# Shaping a minibinder against a YhcH/YjgK/YiaL family protein

A lysine on a β-strand, with acidic and nonpolar side chains for neighbors, gave this site on a YhcH/YjgK/YiaL family protein its character. A 93-residue minibinder was varied against it, with each round of substitutions made on the best design so far, the incumbent. All structures and changes in binding came from computer assessment of predicted interfaces, and none was measured.

Target sequence: MIIGNIEHLDRIPYLPQKLKNAIEYVRDNVNANTPLGRYEIDENIFFMVSDNSTRLATDANPEYHRRYIDIQIVLNGAEGMAFSALPAHTEVIEDRLIQDDIAFVKTPSEETMFIAHANDFVIFYPGELHKPLCAINQQLAKIRKVVVKVDINCL

Starting binder: NELSALGLLNFDYEKLTKEDVEEMLKILKKYKKKFEKKYGKGPKIDSKKAREISKKIDDSLRYLEGYKDFGNSAEFRNNARVQAEDLEELASQ

Structure prediction before any mutation:
């Protein structure tokens, strides 16, 4: 996983060019007036613009993917993103990897929290466990965010 | 209100299926049709509140059309619920 800011991509050495290009596209083309919904950059790269709300971290289960890389970008507000450096190893809650490229597991004990502010992002590769939309200090908040999906096979 | 009678908040948003999303789309399209017949379309709507509801309907529809690529993600499920709750609250005032 890679943590960064959309205004400071040059601080990340060896960032795959397709991931860098996708982040630059969002930075340059998505703003507060962009309608919600799905957008396509190319056949392997698409993104969702949302006005979402955080939920208590204790009410949520972390997820992982098998095929698509997630680039989770906060455009407005702040979001807790919990993750683990370990592969998923806890009880499987829901396995939809075949039909939806997603699985959910119980929160592991080694969970770490990153607080993403506006223009911050996290890149989650396939197999990397993450719990997005966590409330900060148990305070529910509204956020505007983008989730970019990049097919791992196109890198 | 008419939206409440259509049952948009009755879905299990923690376990949405593609079939659930398709039904949500049908509900919203039916509501949009009735709403536009009563209030008109987009910028022609005289009431500020009715324009706000109209925009929310359109945002919700456009968002749900993305389920093919983002269905069952935490972001998709949560935002689908948030949009439904916001629209229900707005329509109830």

That lysine, target Lys145, began in a salt bridge with Glu75 on the binder's fourth helix. The binder's third helix lay across a largely nonpolar stretch of the target that included Leu36, Phe46 and Met48.

## Round 1: tyrosine in place of Asn79

Tyrosine in place of Asn79, on the binder's fourth helix, was predicted to be neutral. The asparagine had rested against target Asn52, whereas the longer aromatic side chain reached target Leu36. One contact was apparently traded for another of similar worth, and the incumbent kept Asn79.

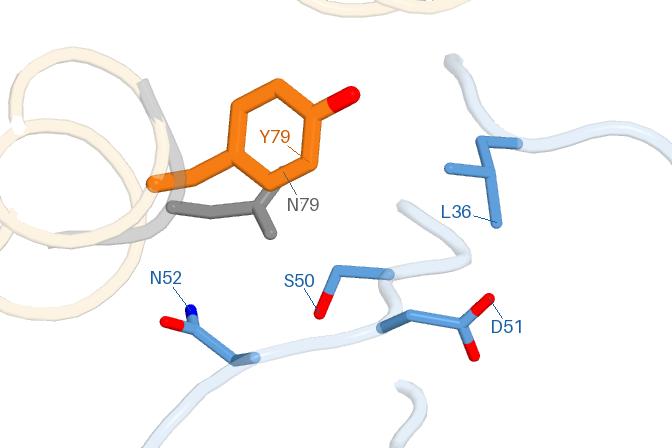
Tyrosine (new, orange) in place of binder Asn79 (old, gray), with target Leu36, Ser50, Asp51 and Asn52 in blue. Each close-up shows one of several predicted models, with close polar atoms joined by dashes; the text counts only contacts that most of the models share.

## Round 2: histidine in place of Asn72

With histidine in place of Asn72, in the loop between the third and fourth helices, the design was a better predicted binder. The asparagine had simply leaned on target Arg96. Histidine lay against both Arg96 and Asp100 of the target and hydrogen-bonded to them.

An imidazole ring can donate and accept hydrogen bonds, which plausibly suited these oppositely charged partners. Binder Arg77 also moved out of range of target Arg96, perhaps easing repulsion, although it lost contact with target Phe104. His72 was carried forward.

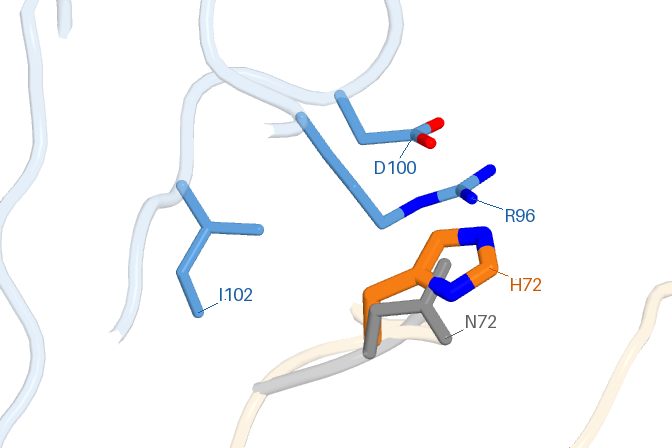
Histidine in place of binder Asn72, shown with target Arg96, Asp100 and Ile102.

## Round 3: lysine in place of Asn79

Lysine in place of Asn79 was predicted to weaken binding greatly. In the incumbent, the asparagine sat against target Ser50 and Asn52, and its backbone hydrogen-bonded to Asn52. Lysine only grazed target Leu36, and the whole binder shifted. Some new contacts formed, but binder Tyr63, Asp69 and Phe70 lost their close contacts with target Ser50, Arg38 and Phe47, respectively.

Since bulky tyrosine had been tolerated, the positive charge seemed a likelier cause than size alone. Asn79 stayed.

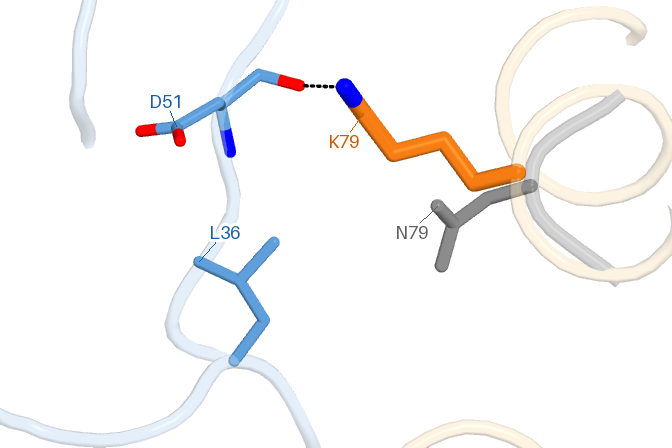
Lysine in place of binder Asn79 near target Leu36 and Asp51, with the old binder laid onto the new pose.

## Round 4: isoleucine in place of Tyr63

Isoleucine in place of Tyr63, on the third helix, was computed to be favorable. Tyrosine had touched target Leu36, Met48 and Ser50, while isoleucine in this model kept only Leu36, so the contacts did not explain the gain. A compact aliphatic group may have fitted this mostly nonpolar patch more comfortably than a phenol ring. Ile63 joined the incumbent.

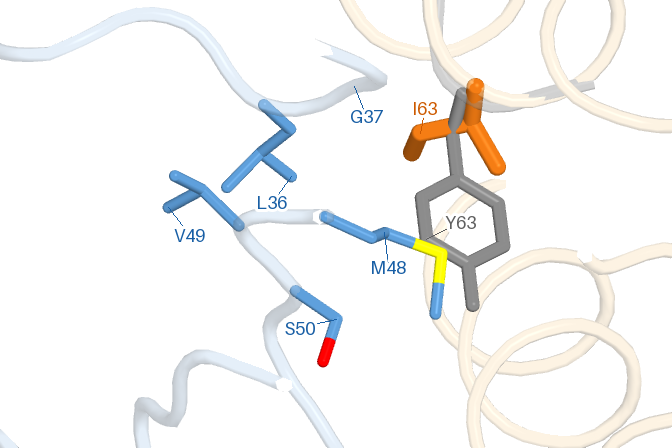
Isoleucine in place of binder Tyr63, with target Leu36, Gly37, Met48, Val49 and Ser50.

## Round 5: lysine in place of Arg62

Lysine in place of Arg62, also on the third helix, made a far poorer predicted binder. Arginine had rested on target Pro35 and hydrogen-bonded to the backbone of Leu36. Lysine kept the charge but only brushed the target loop from Pro35 to Gly37. The position therefore seemed to depend on arginine's reach and its flat, hydrogen-bonding guanidinium group. Arg62 was retained.

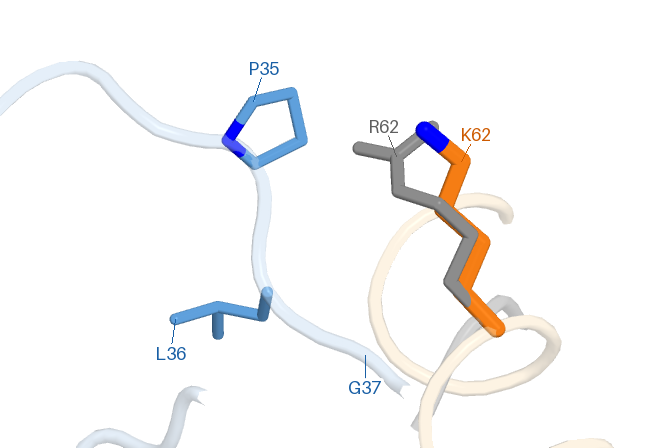
Lysine in place of binder Arg62, beside target Pro35, Leu36 and Gly37.

## Round 6: glycine in place of Asp59, lysine in place of Glu75

Glycine in place of Asp59, together with lysine in place of Glu75, was predicted to be strongly deleterious, and the binder could no longer be placed reliably. Asp59 had touched target Leu36 from the third helix. Besides its salt bridge with target Lys145, Glu75 had nestled among Pro132, Leu133 and Val147.

Lysine there would face another positive charge, while glycine could have loosened the third helix. The two effects could not be separated, and neither substitution was kept.

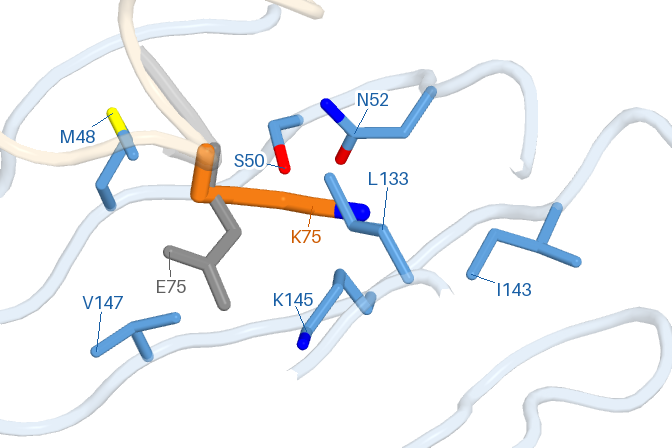
Lysine in place of binder Glu75, with the variant laid onto the earlier pose near target Asn52, Leu133, Lys145 and Val147.

## Round 7: methionine in place of Arg62

Methionine in place of Arg62 was computed to be unfavorable. It preserved the contact with target Pro35 but could not supply the hydrogen bond to the Leu36 backbone. Elsewhere, binder Glu75 lost touch with target Leu133, and binder Arg77 came near the positive target Arg96 again.

Methionine fared less badly than lysine, perhaps because it still covered the proline. The incumbent kept its arginine.

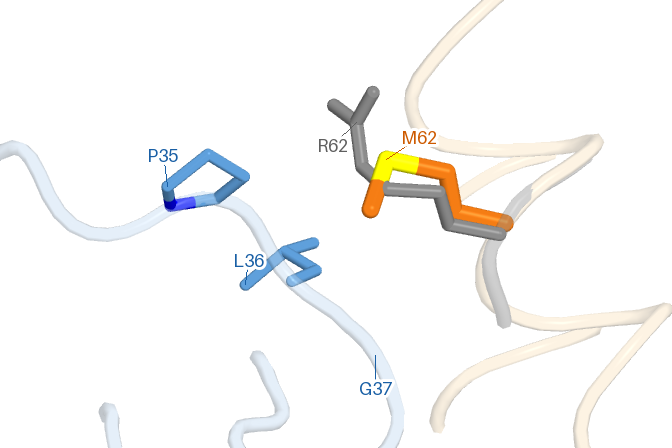
Methionine in place of binder Arg62, next to target Pro35, Leu36 and Gly37.

## Round 8: arginine in place of Glu75, leucine in place of Phe76

Combining arginine in place of Glu75 with leucine in place of Phe76 gave a much poorer predicted binder, with no dependable binding arrangement. These neighbors on the fourth helix had engaged target Lys145 and Met48, respectively. Charge reversal beside Lys145 was again a reasonable suspect, but losing the aromatic ring against Met48 may also have mattered. Both substitutions were dropped.

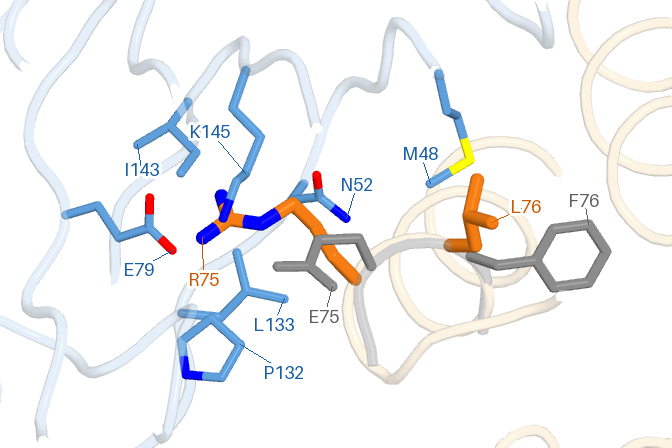
Arginine in place of binder Glu75 and leucine in place of Phe76, laid onto the earlier pose with target Met48, Glu79, Pro132 and Lys145.

## Round 9: methionine in place of Asp59

Methionine in place of Asp59 left predicted binding about the same. Either side chain lay against target Leu36, and a new hydrogen bond from binder Arg62 to target Tyr39 brought no evident benefit. The position seemed to need neither a charge nor a more hydrophobic surface. Asp59 remained.

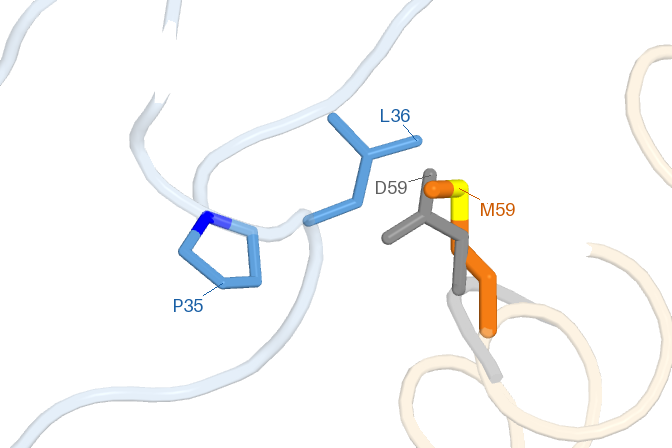
Methionine in place of binder Asp59, with target Pro35 and Leu36.

## Round 10: aspartate in place of Glu75, serine in place of Asn79

Aspartate in place of Glu75, paired with serine in place of Asn79, was predicted to strengthen binding. Aspartate kept the salt bridge with target Lys145, the backbone hydrogen bond to Asn52 and the contacts with Pro132 and Val147. Being shorter, it gave up Leu133 but also stood clear of the acidic Glu63, although target Glu79 remained close.

Serine kept the hydrogen bond that Asn79 was by then making to the target's Asp51 backbone, and lost contact with Ser50. Reduced repulsion or an easier fit could have accounted for the gain, and neither substitution could be credited alone. Both were carried forward.

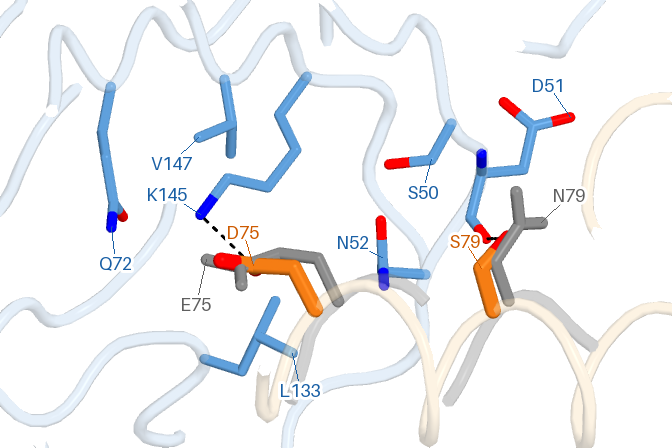
Aspartate in place of binder Glu75 and serine in place of Asn79, with target Ser50, Asp51, Asn52, Lys145 and Val147.

## Round 11: serine in place of Asn78, lysine in place of Asp86

Serine in place of Asn78 and lysine in place of Asp86, both on the fourth helix, were together predicted to be deleterious. Serine preserved the hydrogen bonds to target Asn52 and the Ser53 backbone but no longer reached Leu133. Lysine exchanged the salt bridge with target Lys142 for one with Asp51.

Binder Phe70, Asp75 and Phe76 also lost contacts, suggesting a looser fit that the new salt bridge did not offset. The responsible substitution was unclear, and the incumbent stood.

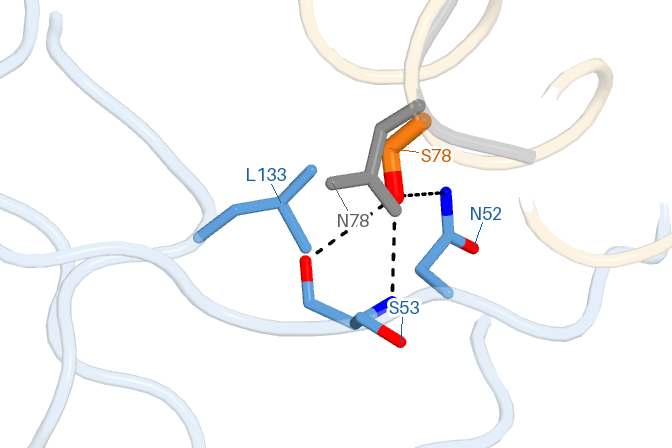
Serine in place of binder Asn78, with target Asn52, Ser53 and Leu133.

## Round 12: threonine in place of Lys56

Threonine in place of Lys56 was computed to be neutral. Although this position lay on the third helix, neither side chain made a lasting contact with the target, which probably explained the indifference. Lys56 stayed.

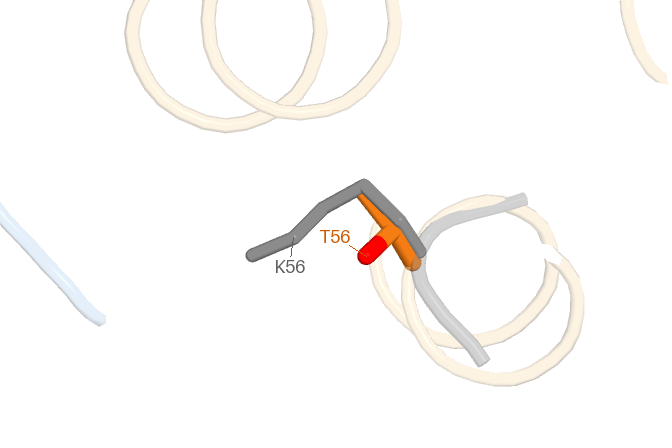
Threonine in place of binder Lys56, with no target residue near enough to be drawn.

## Round 13: proline in place of Lys48

Predicted binding was essentially unchanged with proline in place of Lys48. This third-helix position had no consistent target partner before or after, although binder Phe70 lost contact with target Arg38. Proline often disrupts helices, so its tolerance here may have reflected a position well before the contacting turns. It was not adopted.

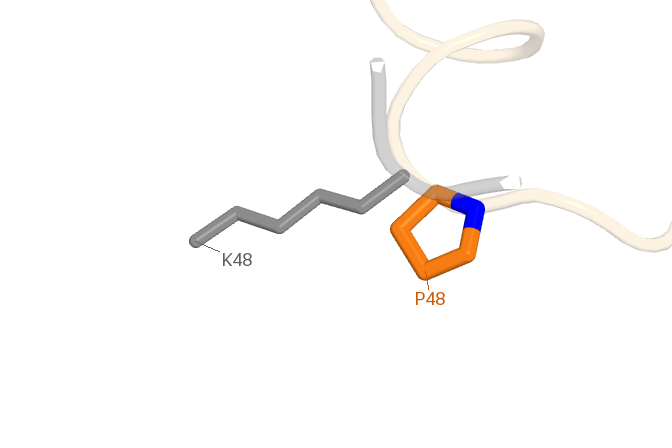
Proline in place of binder Lys48, with no target residue within drawing range.

## Round 14: arginine in place of Asp75

Arginine in place of Asp75 was computed to be highly unfavorable, and no trustworthy placement of the binder emerged. This time the charge reversal stood alone, showing that it was enough to upset the modelled complex. A short acid paired with target Lys145 had given way to a long cation, which probably both repelled the lysine and crowded Pro132 and Val147. Asp75 was retained.

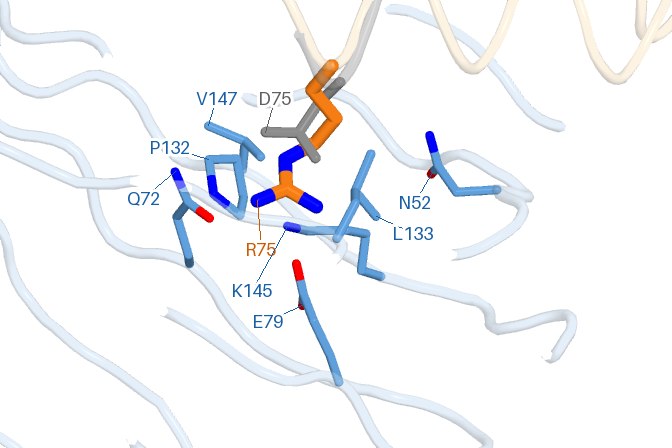
Arginine in place of binder Asp75, laid onto the earlier pose with target Asn52, Glu79, Pro132, Lys145 and Val147.

## Round 15: valine in place of Ile63, leucine in place of Phe76

The design with valine in place of Ile63 and leucine in place of Phe76 was a poorer predicted binder. In the current incumbent, Ile63 reached target Leu36, Met48 and Ser50, whereas valine touched only Leu36. Leucine still met Met48, but binder His72 lost its hydrogen bond to target Arg96.

Shrinking both side chains may have left the patch around Met48 underfilled, though their separate effects were unknown. Neither was kept.

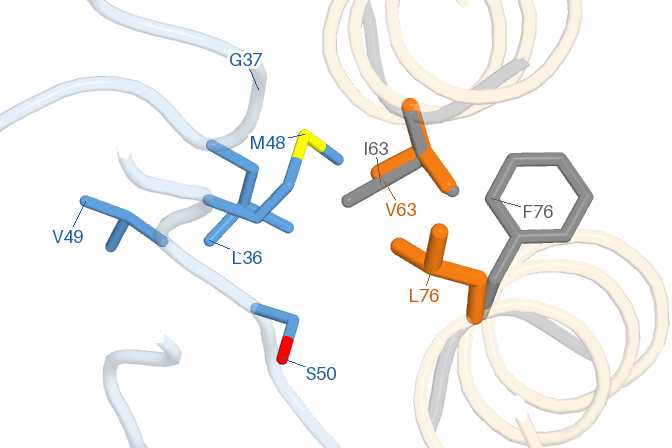
Valine in place of binder Ile63 and leucine in place of Phe76, with target Leu36, Met48 and Ser50.

## Round 16: phenylalanine in place of Arg77, aspartate in place of Asn78

Phenylalanine in place of Arg77, along with aspartate in place of Asn78, was predicted to weaken binding. Phenylalanine gave up the salt bridge with target Glu94 and settled against Phe104. Aspartate largely reproduced the asparagine's contacts with target Asn52, Ser53 and Leu133.

A few contacts appeared elsewhere, but binder Asp69 and Phe70 both came off target Phe46. That loss and the missing salt bridge were plausible causes, although neither substitution was tested alone. The incumbent was unchanged.

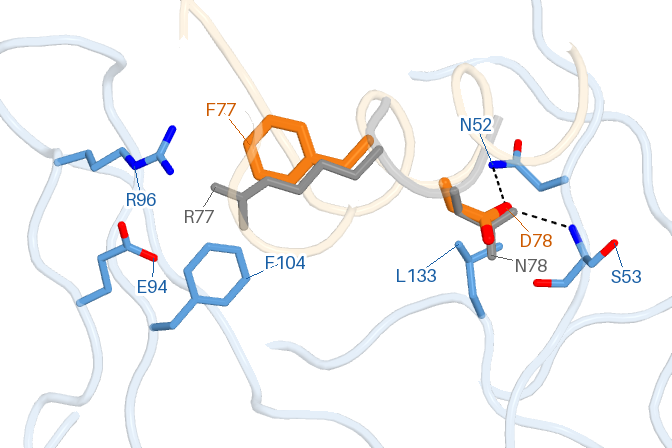
Phenylalanine in place of binder Arg77 and aspartate in place of Asn78, with target Asn52, Ser53, Glu94, Phe104 and Leu133.

## What the target wanted from a binder

The best design emerged in round 10 and carried Ile63, His72, Asp75 and Ser79. It was a far better predicted binder than the start, with a confidently modelled interface.

Final binder: NELSALGLLNFDYEKLTKEDVEEMLKILKKYKKKFEKKYGKGPKIDSKKAREISKKIDDSLRILEGYKDFGHSADFRNSARVQAEDLEELASQ

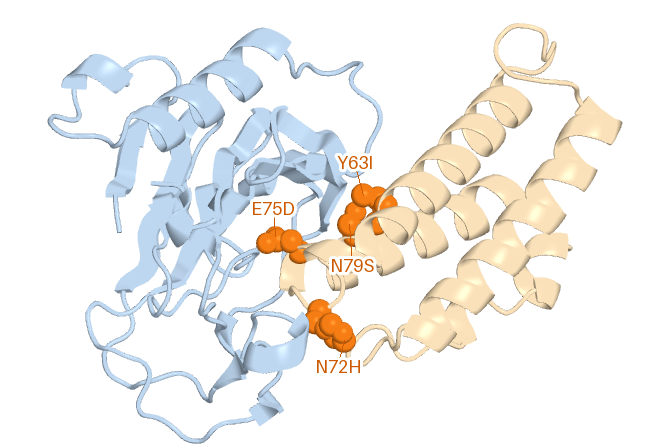
The final complex, with the target pale blue, the binder pale orange and the side chains that differ from the start as orange spheres.

The predictions favored an acid at binder position 75 to pair with target Lys145, and histidine at 72 to bridge target Arg96 and Asp100. They preferred arginine at 62 against the target's Pro35 and Leu36, although its hydrogen bond was absent from the final model. Isoleucine suited position 63, joining binder Phe70 and Phe76 around target Met48.

Along the fourth helix, the favored design used small polar side chains, Asn78 and Ser79, to hydrogen-bond with the target strand from Asp51 to Ser53. Binder Asp69, Arg77 and Asp86 formed salt bridges with target Arg38, Glu94 and Lys142, respectively, though none was tested in isolation.

Positions 48, 56 and 59 tolerated the single substitutions tried, without predicted gain. The predictions argued against shrinking 63 and 76 together, and most strongly against a positive charge at 75 or lysine at 62 or 79.